Fitting a helical minibinder to a DUF3764 protein

An exposed beta sheet poses a mixed chemical problem: a binder must cover nonpolar side chains, fit the shallow ground over glycines, and find partners for backbone groups and charges nearby. Here the sheet belongs to a DUF3764 domain-containing protein from a Deltaproteobacteria bacterium, and a 67-residue minibinder meets it with two helices. All structures and outcomes below are computed predictions, untested by experiment.

Target sequence: MKILASAKITKGWDHWKSVFESDRHKQIRSDAGVDVVGYGYHPETGRAYVVQEVVSMETMQKVMVENQNALDEVGVDMSTMQMIPLEG

Starting binder: MKKLTLKQLKEAVEHLINQIANKVEYGEENGKSLEEVEKETKGILEMLLELYKEIKEREKKEKGEKQ

Modelled complex:
Amino acid sequence: MKILASAKITKGWDHWKSVFESDRHKQIRSDAGVDVVGYGYHPETGRAYVVQEVVSMETMQKVMVENQNALDEVGVDMSTMQMIPLEG
Amino acid sequence: MKKLTLKQLKEAVEHLINQIANKVEYGEENGKSLEEVEKETKGILEMLLELYKEIKEREKKEKGEKQ
């Protein structure tokens, strides 16, 4: 299923991109069955937006719980996290 | 029509993501339902997926040519 995931970034956009594109984070997503379609920055809200293919919403929530250190490294405020299904 | 470069395709993806973000934020500010926002973003998502497919095909060809 495709989702739009978003959250406010806390360490800047250049940092977010560098960590998100790192081999370690690519491996985490590959292991979880996540396929990233694209990402961008929304400056009016300070949020990063990611369109991605995931196994299920439940699986994605589990992946985020299991990889909280990775989310901290990329610099997102988890209290602002939103996931919106895009097909419907 | 001229063919976009791989860099230009990736820039177009980022732009389309920003357009989706704008539609989502506007819908939330104006009380639109998720269904309504999904309908408004569907055309943008379709363009995004077409660009994504093209990017993946070009990246696959580049890797295959290097083998």
């Amino acid at each position: 299923m495709k989702i739009l995931a978003s959250a406010k970034i806390t360490k800047g956009w250049d940092h977010w991109k560098s960590v998100f594109e790192s081999d370690r984070h690519k491996q985490i997503r590959s292991d979880a069955g996540v396929d990233v379609v694209g990402y961008g920055y929304h400056p009016e809200t300070g949020r990063a937006y990611v369109v991605q293919e995931v196994v299920s919403m439940e699986t994605m929530q589990k992946v985020m719980v299991e990889n909280q250190n990775a989310l901290d490294e990329v610099g997102v405020d988890m209290s602002t996290m939103q996931m919106i299904p895009l097909e419907g | 029509m001229k063919k976009l470069t791989l860099k230009q395709l990736k820039e177009a993806v980022e732009h389309l993501i920003n357009q989706i973000a704008n539609k989502v934020e506007y819908g939330e500010e104006n009380g639109k339902s998720l269904e309504e926002v999904e309908k408004e973003t569907k055309g943008i998502l379709e363009m995004l997926l077409e660009l994504y497919k093209e990017i993946k095909e070009r990246e696959k060809k580049e890797k295959g040519e290097k083998q």

At the start, the binder's first helix sets I17 against target G38, Y39, G40, Y49 and V51, while binder N18, N22, E25 and E28 make hydrogen bonds. The second helix places L48, L49 and Y52 around target V37. Each trial mutates the running best, initially this starting binder.

Trial 1. Variant E14K+L34Y+L49T, modelled against the target, shows a large loss in affinity. The mutations replace leucines that cover target I84, K2 and V37, and reverse a charge near target Y39. The variant has no reliable bound position, so the cause stays unresolved.

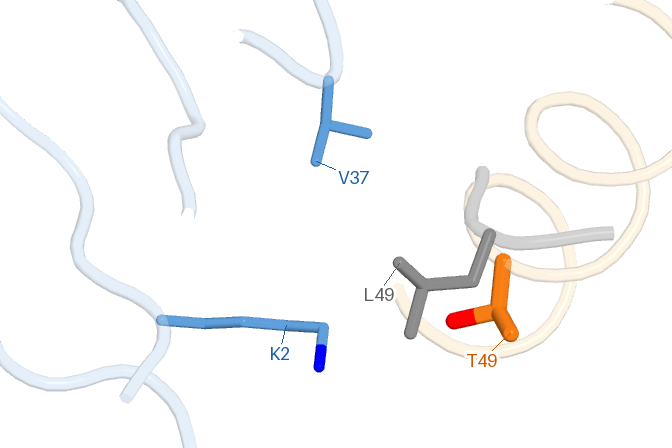
L49T overlaid on the earlier pose near target K2 and V37, with the old side chain gray, the new one orange and target residues blue. Each close-up shows one of several predicted models, with close polar atoms joined by dashes; the description keeps to bonds found in a majority of the models.

Trial 2. The Y52H variant's predicted engagement with the target intensifies. Histidine keeps the hydrogen bond to target D35 and adds bonds to the backbone of target V36 and V37, while binder K56 gains a salt bridge to that same aspartate. The smaller ring probably brings its polar atoms closer to the strand. Y52H is carried forward.

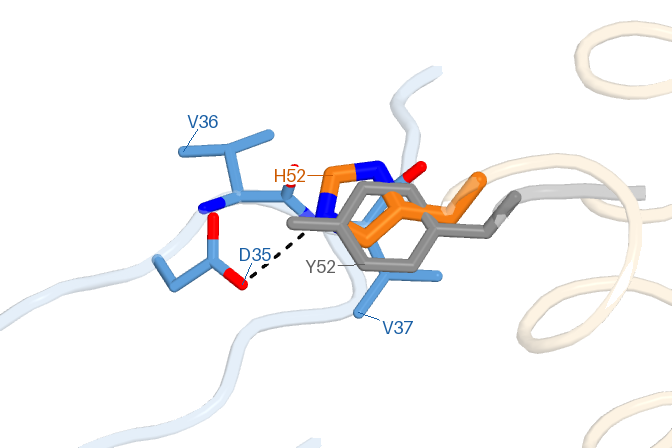
Y52H beside target D35, V36 and V37.

Trial 3. V13W+A21V+L45Y seems to diminish predicted affinity sharply. All three mutations enlarge side chains already touching the target: V13 at target G38, A21 at target H42 and Y49, and L45 at target K2 and L86. Crowding is plausible, though no dependable complex emerges to show it.

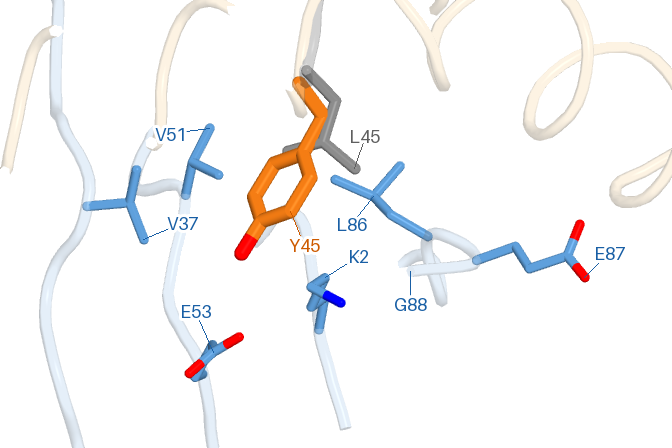
L45Y among target K2, V37, V51 and L86.

Trial 4. The binder bearing E11R+E28I+H52Y is predicted to stick worse than the running best. Restoring tyrosine gives up histidine's backbone bonds and the binder K56 salt bridge, mirroring trial 2. Isoleucine also cannot keep the hydrogen bond to target Q82, and may share the cost. Binder position 11 stays clear of the interface.

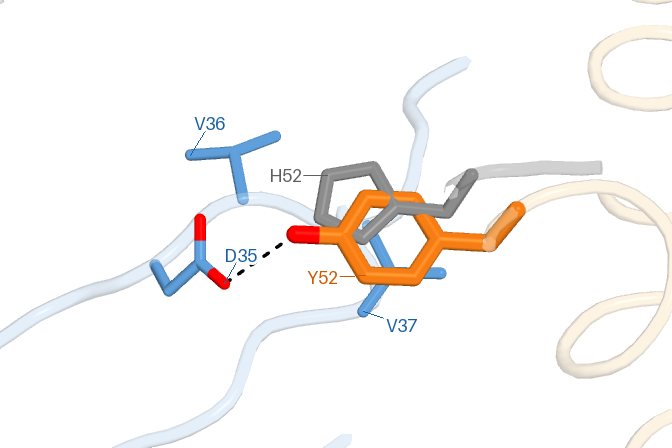
H52Y beside target D35, V36 and V37.

Trial 5. Variant I17Y+N22S+E38M gives a large computed loss in affinity. Tyrosine may be too bulky for the close fit of I17 over target G38 to G40. The binder also loses the asparagine that bonds to target H42 and a glutamate near target E87, and its placement becomes uncertain.

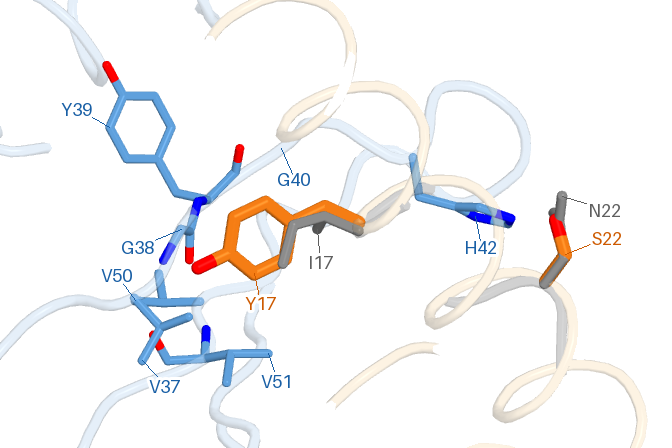
I17Y+N22S overlaid on the earlier pose near target G38, Y39, G40 and H42.

Trial 6. The L16F+A21K+E28K variant's modelled engagement fades badly. L16 has no lasting contact and E28 bonds to target Q82, while A21 lies against target H42 and Y49. A long, charged lysine may not fit where a methyl group sits, but there is no trustworthy structure to confirm this.

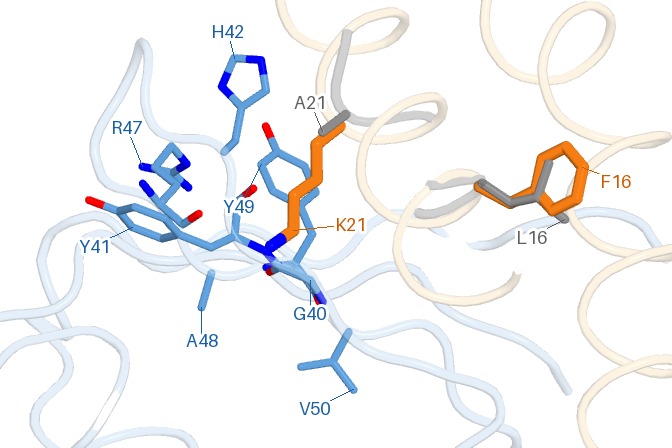
L16F+A21K overlaid on the earlier pose near target H42, R47 and Y49.

Trial 7. E28D+L45V+L49G seems to leave predicted affinity intact. The shorter aspartate loses the bond to target Q82, and glycine leaves target V37. Valine, however, meets target L86, E87 and G88, and binder V24 reaches target I84. These gains may offset the losses, and the running best stays.

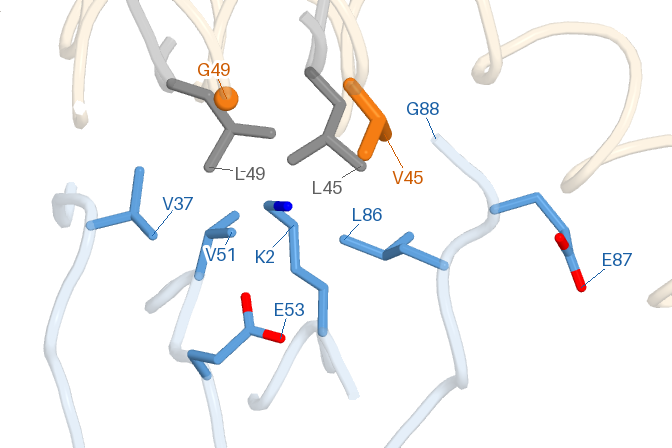
L45V+L49G near target K2, V37, L86, E87 and G88.

Trial 8. The binder bearing I17R+E28Y+K42Y is expected to stick far worse than the running best. The tyrosines replace residues near target Q82 and G88, and arginine takes the central position against the sheet. No convincing complex forms, perhaps because a bulky charge is costly to bury there.

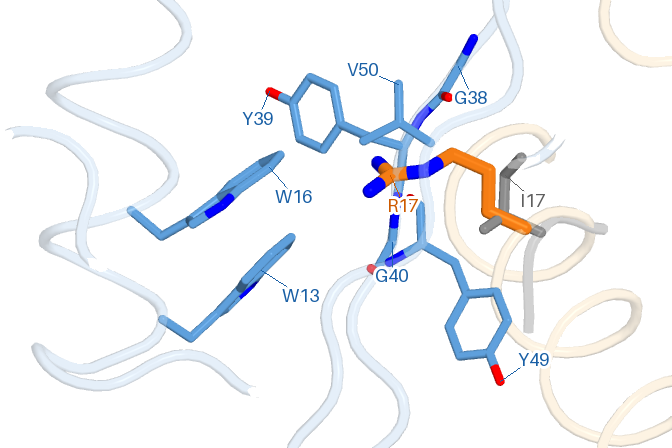
I17R overlaid on the earlier pose near target G38, Y39, G40 and Y49.

Trial 9. Variant E38A+K42V+L49I shows essentially no change in computed affinity. Alanine removes a negative charge beside target E87, which both A38 and V42 now touch. Isoleucine keeps target K2 but loses target V37. Reduced repulsion may balance poorer packing, and the mutations are not kept.

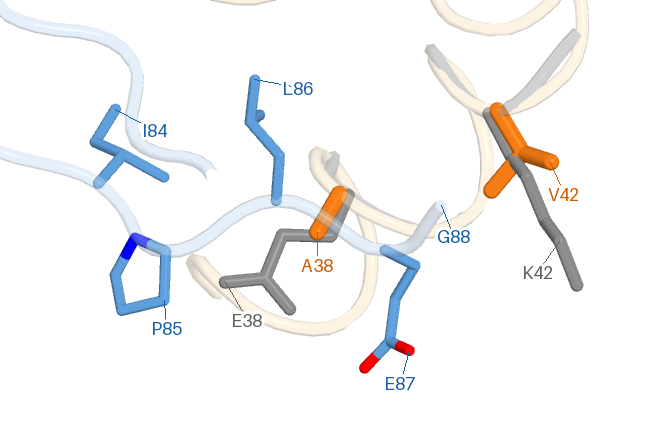
E38A+K42V beside target L86, E87 and G88.

Trial 10. The N18Y+I20K+L45A variant's predicted engagement falls steeply. It gives up the amide that bonds to the backbone of target Y41, puts a charge where I20 meets target L4, and shortens the side chain covering target L86. Any of these could explain why it finds no settled position.

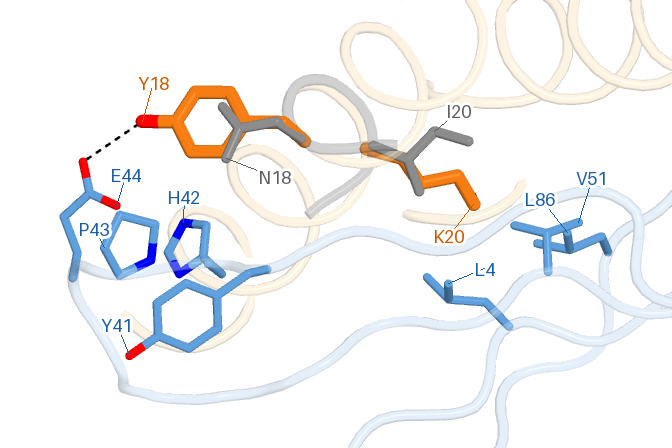
N18Y+I20K near target L4, Y41, H42 and L86.

Trial 11. V13M+E38W+H52L seems to diminish modelled affinity greatly. Leucine cannot make histidine's hydrogen bonds to target D35, V36 and V37, while the other mutations add bulk near target G38 and E87. The bound arrangement is too uncertain to separate these effects.

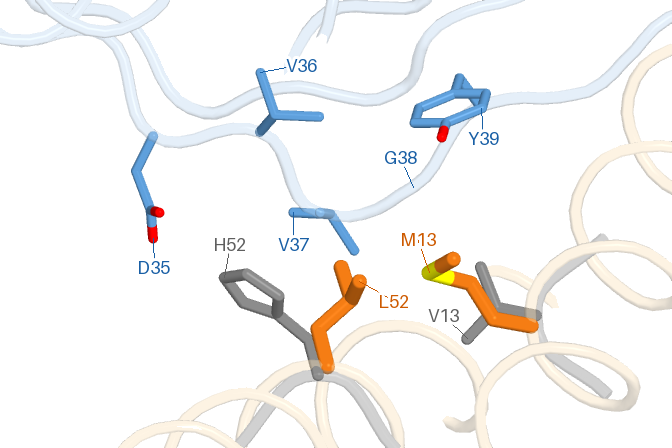
V13M+H52L overlaid on the earlier pose along target D35 to Y39.

Trial 12. The binder bearing E14A+I17V+E28L is predicted to stick about as well as the running best, which stays. Valine retains most of isoleucine's footprint, and position 14 still only grazes target Y39. Hydrogen bonds to target Q82 and Y41 disappear, perhaps compensated by binder V24 settling against target L4 and I84.

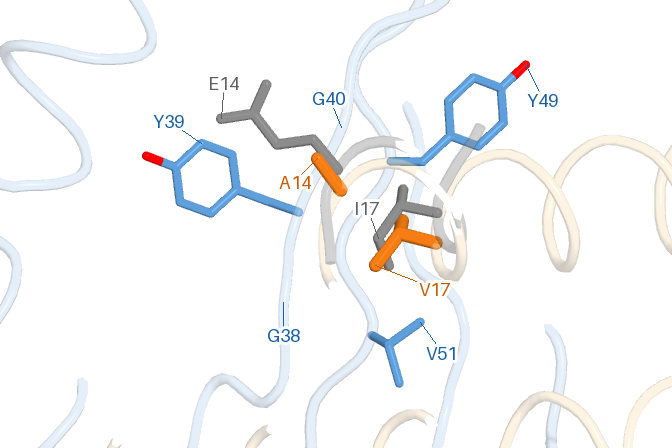
E14A+I17V near target G38, Y39, Y49 and V51.

Trial 13. Variant I17V+I20V+E25R brings no clear change in computed affinity. Both valines maintain nonpolar contact, with V20 touching target L4 and L86. Arginine bonds to target H42, whereas glutamate bonds to target Y49, and backbone bonds to target Y41 and V37 lapse. The exchange appears tolerable but is not carried forward.

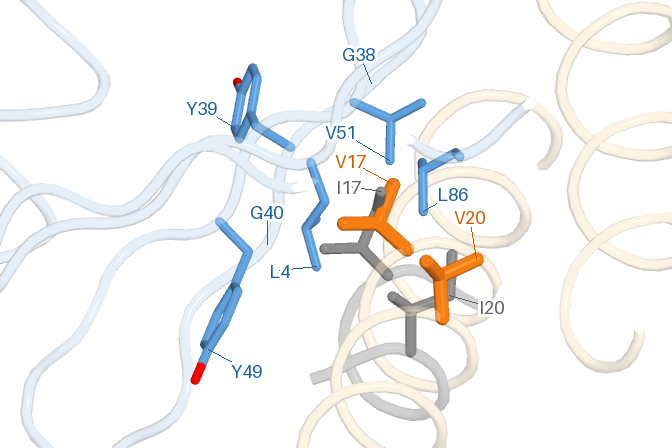
I17V+I20V near target L4, Y39, Y49, V51 and L86.

Trial 14. The E11D+V13R+I17T variant's predicted engagement strengthens. Threonine, branched like valine but carrying a hydroxyl, stays against target G38, Y39 and Y49 and bonds to the Y39 backbone. Arginine also bonds to target Y39, while D11 makes no lasting contact. The new polar contacts probably help, though their shares are unknown. All three mutations are carried forward.

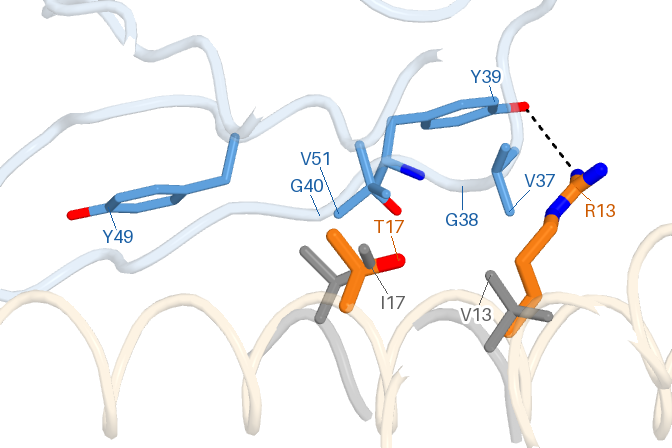
V13R+I17T beside target G38, Y39 and Y49.

Trial 15. L4Y+E28K+E38L seems to enhance predicted affinity. Lysine bonds to target Q82, which E28 only brushes in the running best. Leucine rests on target L86 and E87, plausibly replacing repulsion with packing. Binder Y4 stays off the interface, and the K56 salt bridge to target D35, absent from the preceding model, returns. This variant becomes the running best, so E28K, also present in trial 6, is not always harmful.

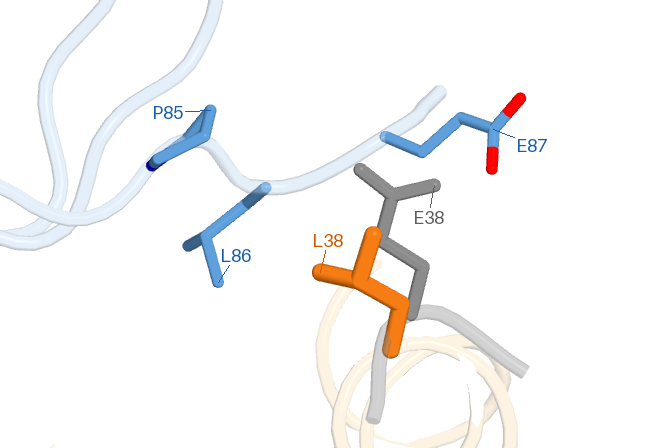
E38L beside target P85, L86 and E87.

Trial 16. The binder bearing I20Y+L48W+L49H is expected to stick far worse than the running best. Rigid rings replace aliphatic side chains that contact target L86, V37, V51 and K2. They may prop the helices off the sheet, although the variant cannot be placed reliably.

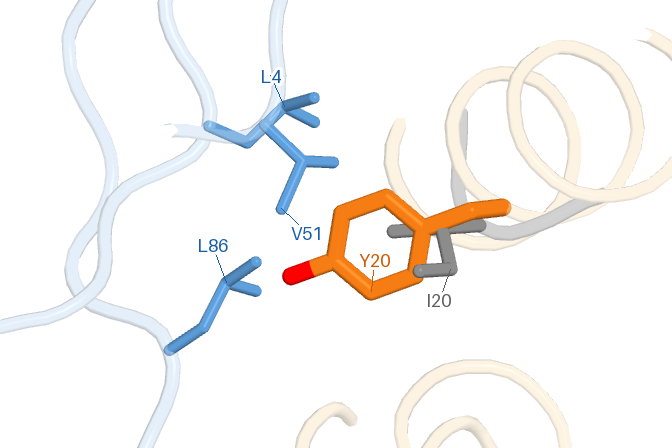
I20Y overlaid on the earlier pose near target L4, V51 and L86.

Trial 17. Variant E25W+L48Y+L49A shows a large predicted loss in affinity. It replaces the glutamate that bonds to target Y49 and both leucines at target V37, leaving no credible complex. Since glycine at binder position 49 is tolerated in trial 7, the new aromatic rings are the likelier causes.

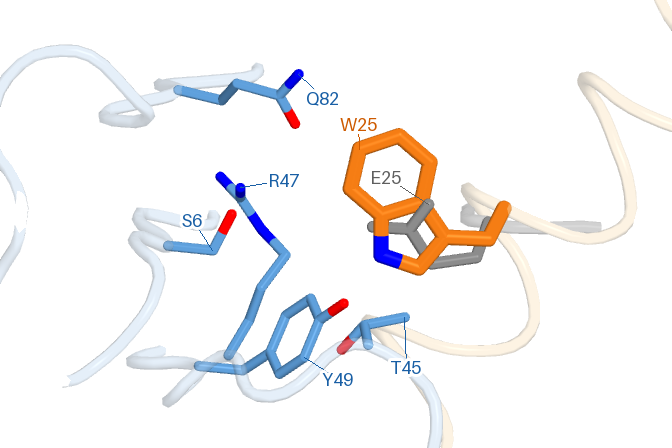
E25W overlaid on the earlier pose near target T45, R47, Y49 and Q82.

Trial 18. The R13K variant's modelled engagement fades. Lysine finds a hydrogen bond to the backbone of target V37 but loses arginine's contact with target G38 and Y39. Because the charge is unchanged, this lone mutation suggests that arginine's broad, flat end matters. R13 stays.

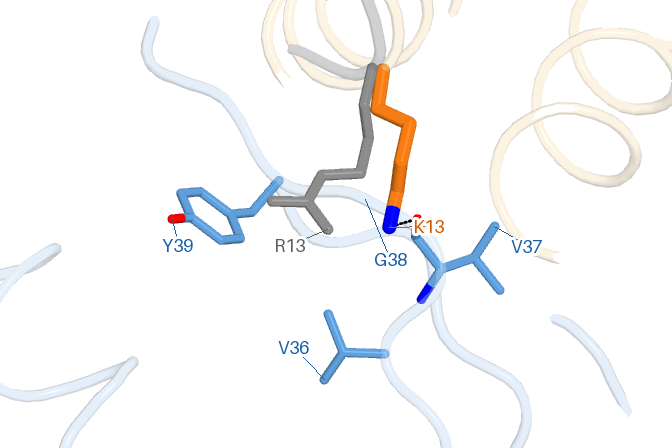
R13K beside target V36, V37, G38 and Y39.

Trial 19. N22D seems to leave predicted affinity intact. Asparagine bonds to target H42, whereas aspartate only skims it, so this hydrogen bond probably contributes little. The running best keeps N22.

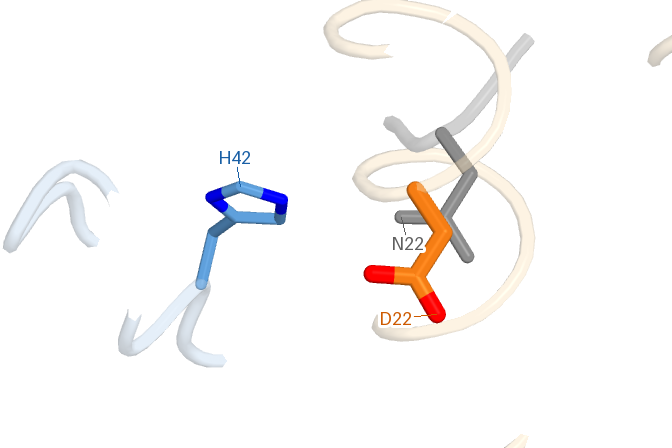
N22D beside target H42.

The overall best design comes from trial 15 and carries L4Y+E11D+V13R+I17T+E28K+E38L+Y52H. It is predicted to bind far better than the starting binder, with a confidently modelled interface.

Final binder: MKKYTLKQLKDAREHLTNQIANKVEYGKENGKSLEEVLKETKGILEMLLELHKEIKEREKKEKGEKQ

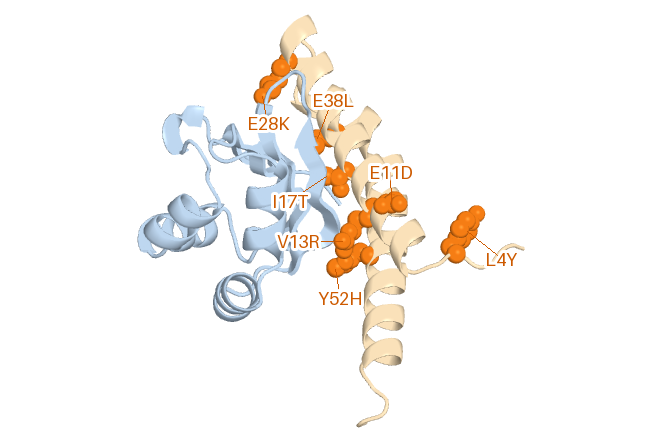
The final complex, with the target pale blue, the binder pale orange and side chains that differ from the start as orange spheres.

The predictions favor a binder that follows the target strand from D35 to Y41 with close-fitting polar groups. Histidine is preferred to tyrosine at binder position 52, with K56 nearby to pair with target D35, and arginine is preferred to lysine at 13. These two preferences rest on single mutations. Evidence from combinations supports a compact, branched residue at 17, especially threonine, along with lysine at 28 for target Q82 and leucine at 38 beside target L86 and E87.

Around these, the favored design keeps a small A21 against target Y49, aliphatic side chains at 20, 45 and 48, and hydrogen bonds from N18 and E25. Binder positions 22 and 49 appear more forgiving. The predictions argue against aromatic or long, charged side chains at 17 and 20, enlarging 21, and aromatic rings at 45 or 48, although each of these warnings comes from mutations tested together.